Engineer: The target is an RNA-binding S4 domain-containing protein from Aphanocapsa feldmannii, possibly a single domain of it: MADRIKLDSFLKAMNVVESGGIAKQLIGTGVVRVNGLVETRRGRKLVAGDQVEIRGTALEVPFLPLP

The starting binder is a nanobody: QVQLQQSGGGLVQAGGSLRLSCAASGRTFRPIAMGWFRQAPGKEREFVGGIYLKIGFITYADSVRGRFTISRDDAKATVYLQMNSLKPEDTAVYYCATVARDLVSGRIEGRGIWGQGTQVTVSS

Backbone model:
Amino acid sequence: MADRIKLDSFLKAMNVVESGGIAKQLIGTGVVRVNGLVETRRGRKLVAGDQVEIRGTALEVPFLPLP
Amino acid sequence: QVQLQQSGGGLVQAGGSLRLSCAASGRTFRPIAMGWFRQAPGKEREFVGGIYLKIGFITYADSVRGRFTISRDDAKATVYLQMNSLKPEDTAVYYCATVARDLVSGRIEGRGIWGQGTQVTVSS
Repeated sequence: MADRIKLDSFLKAMNVVESGGIAKQLIGTGVVRVNGLVETRRGRKLVAGDQVEIRGTALEVPFLPLP
Repeated sequence: QVQLQQSGGGLVQAGGSLRLSCAASGRTFRPIAMGWFRQAPGKEREFVGGIYLKIGFITYADSVRGRFTISRDDAKATVYLQMNSLKPEDTAVYYCATVARDLVSGRIEGRGIWGQGTQVTVSS
């Protein structure tokens, strides 16, 4: 499915982190939630409307086709 | 405040092509992602395609994949929608939208900023 963005790529695209290495570290420590659940996999695929939370900030995944 | 200026719509015969433009202006915002949507009379607004600018990730709705292409000119802060092989069912008002960083506050505008809309009419 070419229309999904990986969690680490999303954090980079939204300027939350500067690099994939930083994204991997943050995701691995359990500070990131997807749709309310802790996510530790940097390669977690996201769809439109997913809610990504990091340190109290929530970001909705924009501009993807609905699943 | 950021504003999106759209251009390029109009009337075209089936099988034809049009290019829509969406230019961002405003020195206190930096676009992060841009999306194209359309709304036909009596229907809900639907996603057409989008781009995440920093990483170059581009995606399309299935109904337009292979016929529409998103491109950008960063020097002009402009995103384009090249629409080829147009069909009467592509008739709609087309909107661009952006998710942008507010350079004053440093925060991301989570709710989209929308262009004014442009009519595309495809006759058979």

Where do they meet?

Analyst: The binder's CDR2 lies against target residues Asp3 to Ile5 and a helical stretch from Ser9 to Met14. Framework and CDR residues together surround the target's loop residue Phe63. Numbering is sequential along each chain, not by an antibody scheme. All structures and binding effects here are computed, and none is measured.

Engineer: What happens with leucine in place of Ile55, in CDR2?

Analyst: The variant ranks far lower, with no reliable binding arrangement. The binder's Ile55 rests against the target's Ile5, Ser9, Lys12 and Ala13. Leucine is equally hydrophobic but branches farther from the backbone, so shape probably matters here.

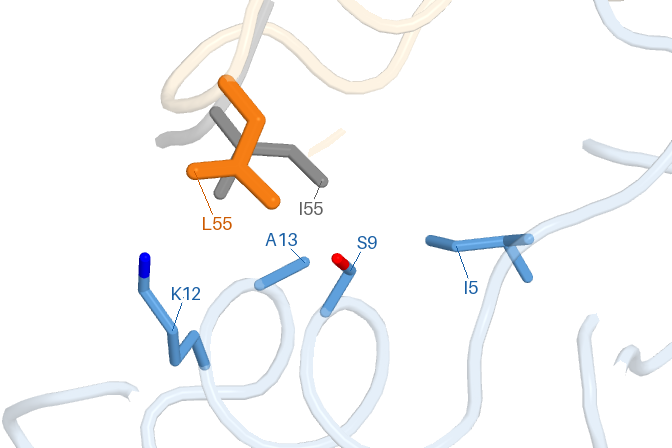
Leucine in place of Ile55 near the target's Ile5, Ser9, Lys12 and Ala13, with the old side chain gray, the new one orange and target residues blue. These views use one predicted model apiece and draw its polar contacts as dashes; only those that persist from model to model count as bonds in the text.

Engineer: And methionine in place of Tyr52, in the same loop?

Analyst: That is a large predicted loss, and the complex becomes uncertain. The tyrosine touches the target's Ile5, Phe10, Ala13, Met14 and Pro62, and hydrogen-bonds to the Pro62 backbone. Methionine offers neither a broad ring nor a hydroxyl, and either could be missed.

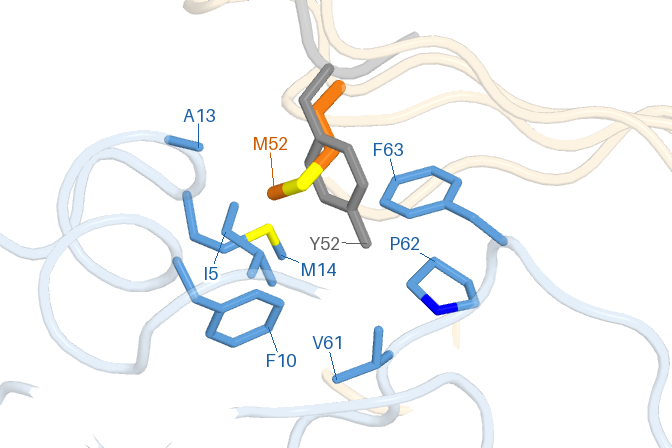
Methionine in place of Tyr52, with the target's Ile5, Phe10, Met14 and Pro62.

Engineer: Suppose we combine lysine in place of Ile32, phenylalanine in place of Tyr52, and methionine in place of both Ile55 and Phe57.

Analyst: This comes out far behind in the prediction, without a dependable fit. It puts a charge where CDR1 meets the target's Met14, removes the hydroxyl at binder position 52, and makes both side chains beside the target's Ile5 at 55 and 57 more flexible. Their effects can't be separated.

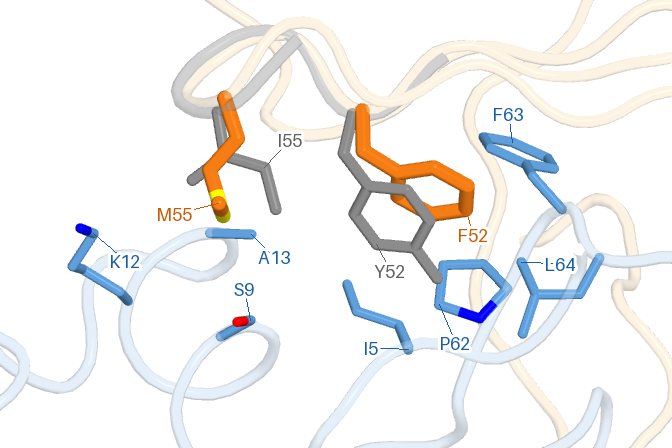
Methionine in place of Ile55 and phenylalanine in place of Tyr52, laid onto the earlier pose near the target's Ile5, Ala13 and Pro62.

Engineer: What about serine in place of Phe57 alone?

Analyst: The modelled interaction gets much weaker, and the binder's placement is unresolved. This CDR2 ring lies against the target's Arg4, Ile5 and Leu64. A small polar serine presumably can't cover that surface.

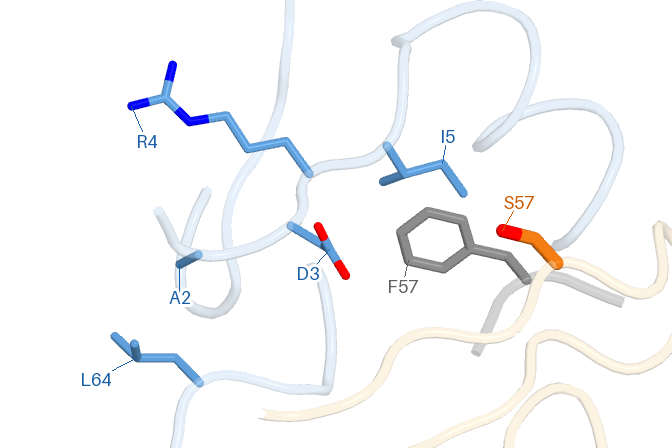
Serine in place of Phe57, beside the target's Arg4, Ile5 and Leu64.

Engineer: Take threonine in place of Ile32, asparagine in place of Tyr52, serine in place of Lys54 and valine in place of Ile108.

Analyst: Together they are expected to reduce affinity sharply, and no convincing complex emerges. The binder's Ile32, Tyr52 and Ile108 all touch the target's Met14, while its Lys54 leans on the target's Lys12 and hydrogen-bonds to Asn15. Every replacement is smaller, so lost coverage is a plausible shared cause.

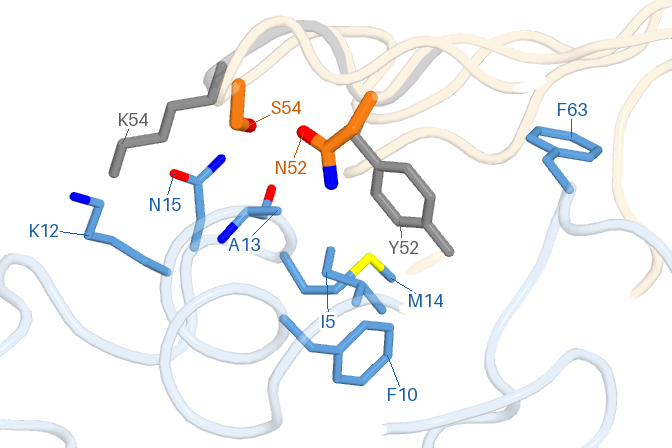
Asparagine in place of Tyr52 and serine in place of Lys54, laid onto the earlier pose near the target's Lys12, Met14 and Asn15.

Engineer: How does tryptophan in place of Ala97, at the base of CDR3, fare?

Analyst: It ranks far lower and has no trustworthy docking position. The alanine already touches the target's Phe63, as do the binder's Ala33, Phe37, Phe47 and Val99. Tryptophan probably takes space that the target's ring needs.

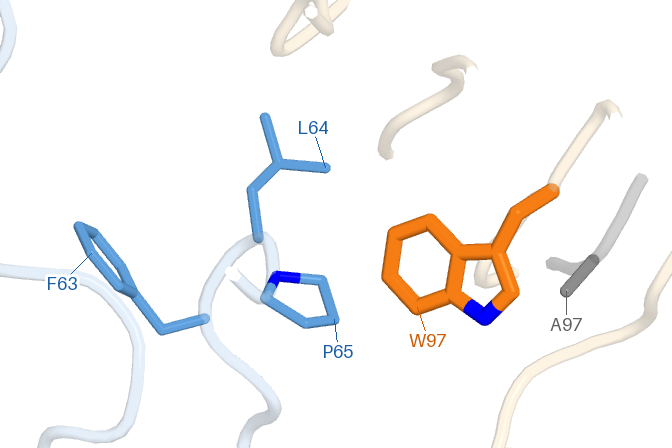
Tryptophan in place of Ala97, by the target's Phe63, Leu64 and Pro65.

Engineer: And serine in place of Thr59, in CDR2?

Analyst: It comes out ahead in the prediction and becomes the working design. Serine keeps threonine's contact and hydrogen bond with the target's Asp3 but gives up contact with Leu64 and Pro65. Dropping the methyl may ease a tight fit, though the contacts alone don't explain the gain.

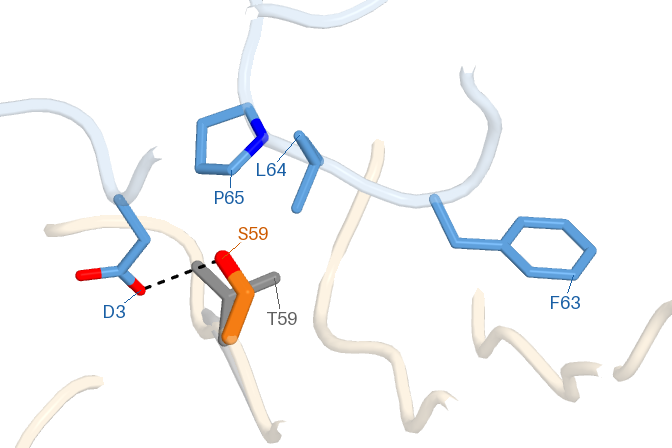
Serine in place of Thr59, near the target's Asp3, Leu64 and Pro65.

Engineer: To that, add proline in place of Ile32, tyrosine in place of Met34, proline in place of Gly106 and leucine in place of Gly112.

Analyst: The modelled interaction gets stronger, and all these edits carry forward. In CDR1, Pro32 keeps the contact with the target's Met14, and Tyr34, like the methionine, only grazes Phe63. In CDR3, where neither glycine made lasting contact, Pro106 brushes the target's Thr57 and Leu112 settles against Phe63. The binder's Ile55 firms up against the target's Ile5, while its Arg101 loses a hydrogen bond to the Met14 backbone. Added hydrophobic contact and stiffer loops could both help, but no single edit can take the credit.

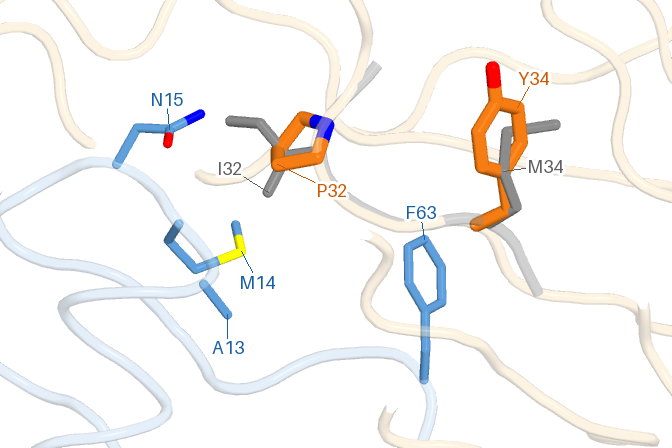
Proline in place of Ile32 and tyrosine in place of Met34, with the target's Met14 and Phe63.

Engineer: What does leucine in place of Gly35, in CDR1, do?

Analyst: It brings a large predicted loss and leaves the binding mode in doubt. The glycine sits just within reach of the target's Phe63, so its lack of a side chain may be what leaves room for that ring.

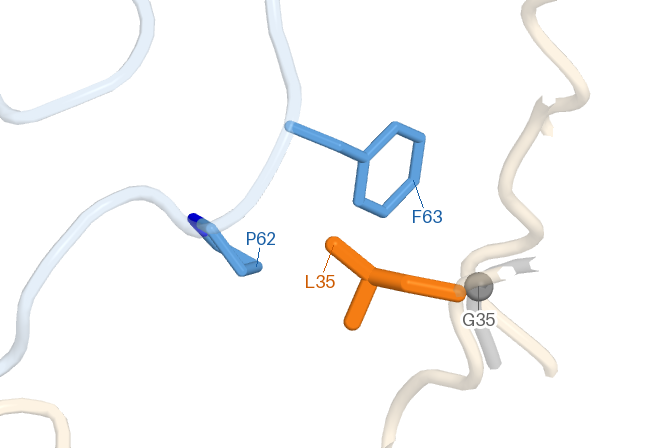
Leucine in place of Gly35, near the target's Pro62 and Phe63.

Engineer: How does leucine in place of Ile55 do in the present working design?

Analyst: It ranks lower, though less severely than before. This time the complex holds, with leucine touching the target's Ser9, Lys12 and Ala13 but missing Ile5. That supports the inference that isoleucine's shape suits this spot, and it stays.

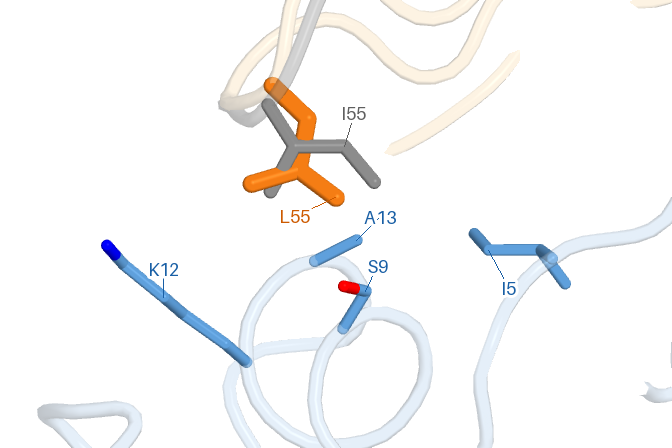
Leucine in place of Ile55, with the target's Ile5, Ser9, Lys12 and Ala13.

Engineer: And leucine in place of Ser59?

Analyst: That is expected to reduce affinity greatly. In the working design, the serine touches the target's Asp3 and now hydrogen-bonds to the Phe63 backbone. Leucine reaches Asp3, Leu64 and Pro65 but loses the bond, and the binder's Phe57 parts from the target's Leu64. With serine also ahead of threonine, this position seems to favor a small side chain with a hydroxyl.

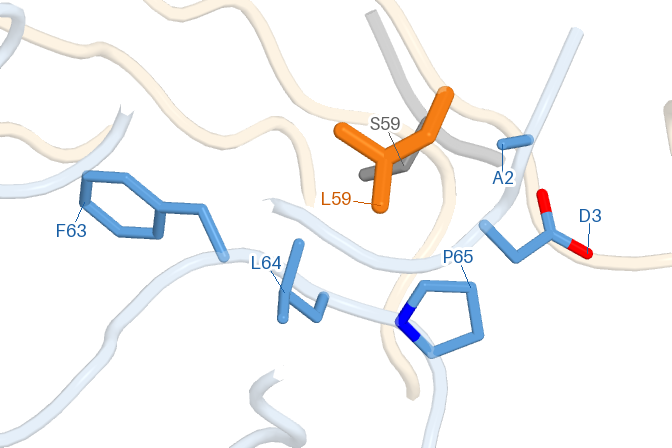
Leucine in place of Ser59, among the target's Asp3, Phe63, Leu64 and Pro65.

Engineer: What about glycine in place of Ser105, in CDR3?

Analyst: The prediction is essentially unchanged, so the serine stays. Neither residue keeps up a contact with the target. The binder's Arg101 regains its hydrogen bond to the target's Met14 backbone, with no evident net benefit.

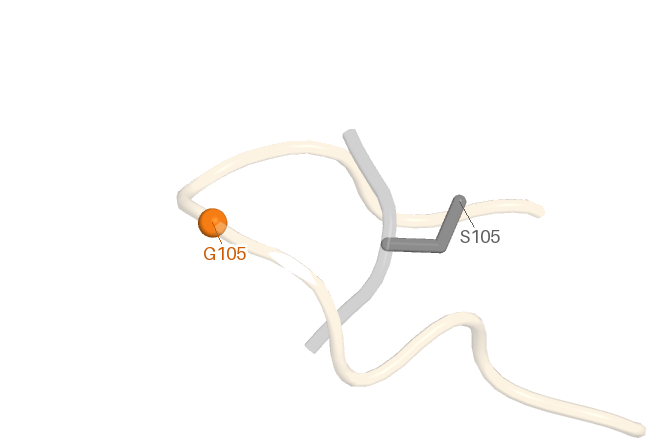
Glycine in place of Ser105, with the old binder laid onto the new pose and no target residue close enough to draw.

Engineer: Consider isoleucine in place of Gly50, arginine in place of Tyr52, aspartate in place of Ser59 and leucine in place of Ala97.

Analyst: This variant falls far behind in the prediction, with no settled complex. Binder positions 50 and 97 add bulk near the target's Phe63, the arginine brings charge to a mostly hydrophobic patch, and the aspartate could repel the target's Asp3. Any of these might contribute.

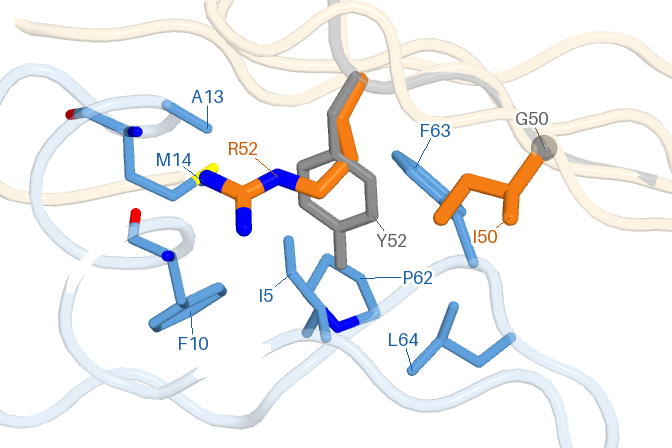
Arginine in place of Tyr52 and isoleucine in place of Gly50, laid onto the earlier pose near the target's Phe10, Met14 and Phe63.

Engineer: And tyrosine in place of Leu103, in CDR3?

Analyst: That is a predicted gain, and it joins the working design. The leucine touches the target's Asn15, whereas the tyrosine lies against Met14, Leu59, Glu60 and Pro62 and hydrogen-bonds to the Glu60 backbone. The binder's Val104 also comes to rest on the target's Leu59. A ring with a polar tip appears well suited to bridging this helix and strand.

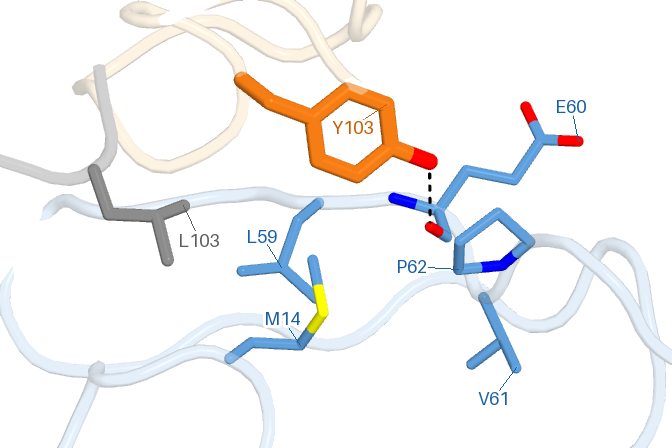
Tyrosine in place of Leu103, with the old binder laid onto the new pose beside the target's Met14, Leu59, Glu60 and Pro62.

Engineer: Now take asparagine in place of Ile55, arginine in place of Phe57, serine in place of Thr98 and leucine in place of Tyr103.

Analyst: The modelled interaction gets far weaker, and the arrangement is unreliable. Polar side chains replace hydrophobic ones around the target's Ile5, the new arginine may repel the target's Arg4, and the tyrosine's bond to Glu60 is no longer possible. The binder's Thr98 only skims the target's Phe63. The blame can't be divided.

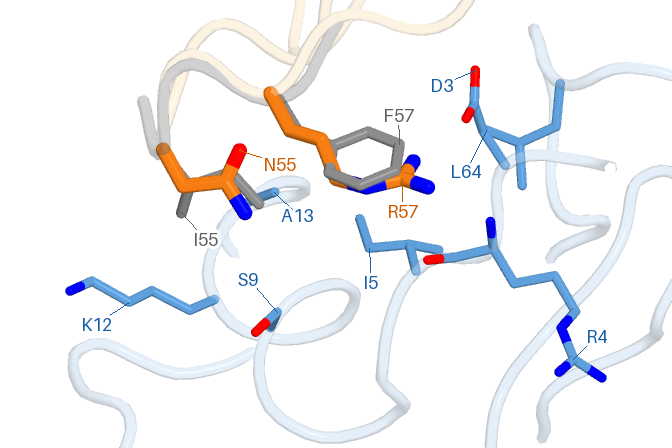
Arginine in place of Phe57 and asparagine in place of Ile55, laid onto the earlier pose near the target's Arg4, Ile5 and Leu64.

Engineer: What of phenylalanine in place of Gly35, valine in place of Lys54, proline in place of Ile55 and leucine in place of Ile108?

Analyst: It ranks much lower, with no credible docking. Phenylalanine may crowd the target's Phe63, valine can't make lysine's hydrogen bond to Asn15, and proline may distort CDR2 against the helix. The binder's Ile108 by now only brushes the target's Gln51. Again, no cause is isolated.

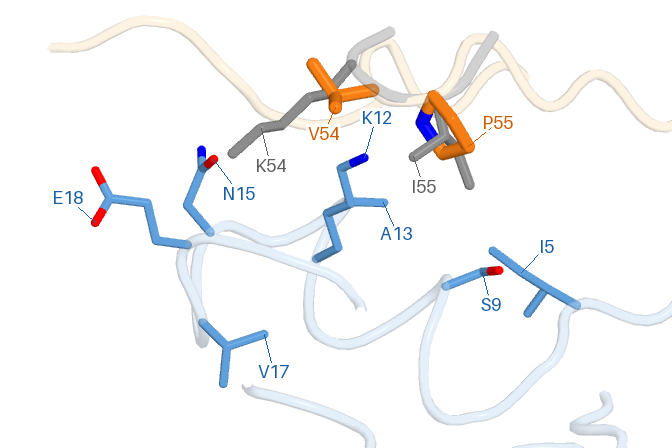
Proline in place of Ile55 and valine in place of Lys54, laid onto the earlier pose near the target's Lys12, Ala13 and Asn15.

Engineer: Which design is best overall?

Analyst: The working design carrying Pro32, Tyr34, Ser59, Tyr103, Pro106 and Leu112 ranks far higher than the start, with a confidently predicted interface: QVQLQQSGGGLVQAGGSLRLSCAASGRTFRPPAYGWFRQAPGKEREFVGGIYLKIGFISYADSVRGRFTISRDDAKATVYLQMNSLKPEDTAVYYCATVARDYVSPRIEGRLIWGQGTQVTVSS

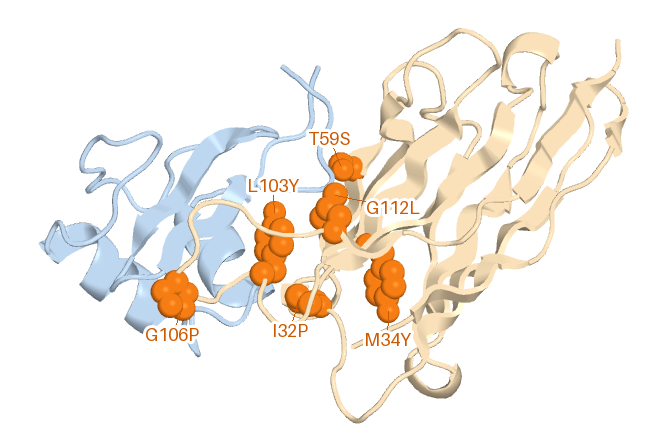
The whole final complex, with the target pale blue, the binder pale orange and side chains that differ from the start as orange spheres.

Engineer: So what does this target want from a binder?

Analyst: The predictions favor a hydrophobic pocket for the target's Phe63, lined by the binder's Ala33, Phe37, Phe47, Ala97, Val99 and Leu112, with positions 35 and 97 kept small. Around the target's Ile5 and helix, they favor tyrosine at binder position 52, isoleucine at 55 and an aromatic ring at 57. Tyrosines at 52 and 103 each pair hydrophobic contact with a hydrogen bond to the target's backbone, and a small hydroxyl-bearing serine suits 59.

The model also keeps polar links from the binder's Lys54 to the target's Asn15, and from the binder's Tyr60 backbone and Arg65 to the target's Asp3, the latter a salt bridge, though none is tested alone. The predictions argue against bulk at 35, 59 or 97, against giving up the rings at 52 and 57, and against treating leucine as interchangeable with isoleucine at 55.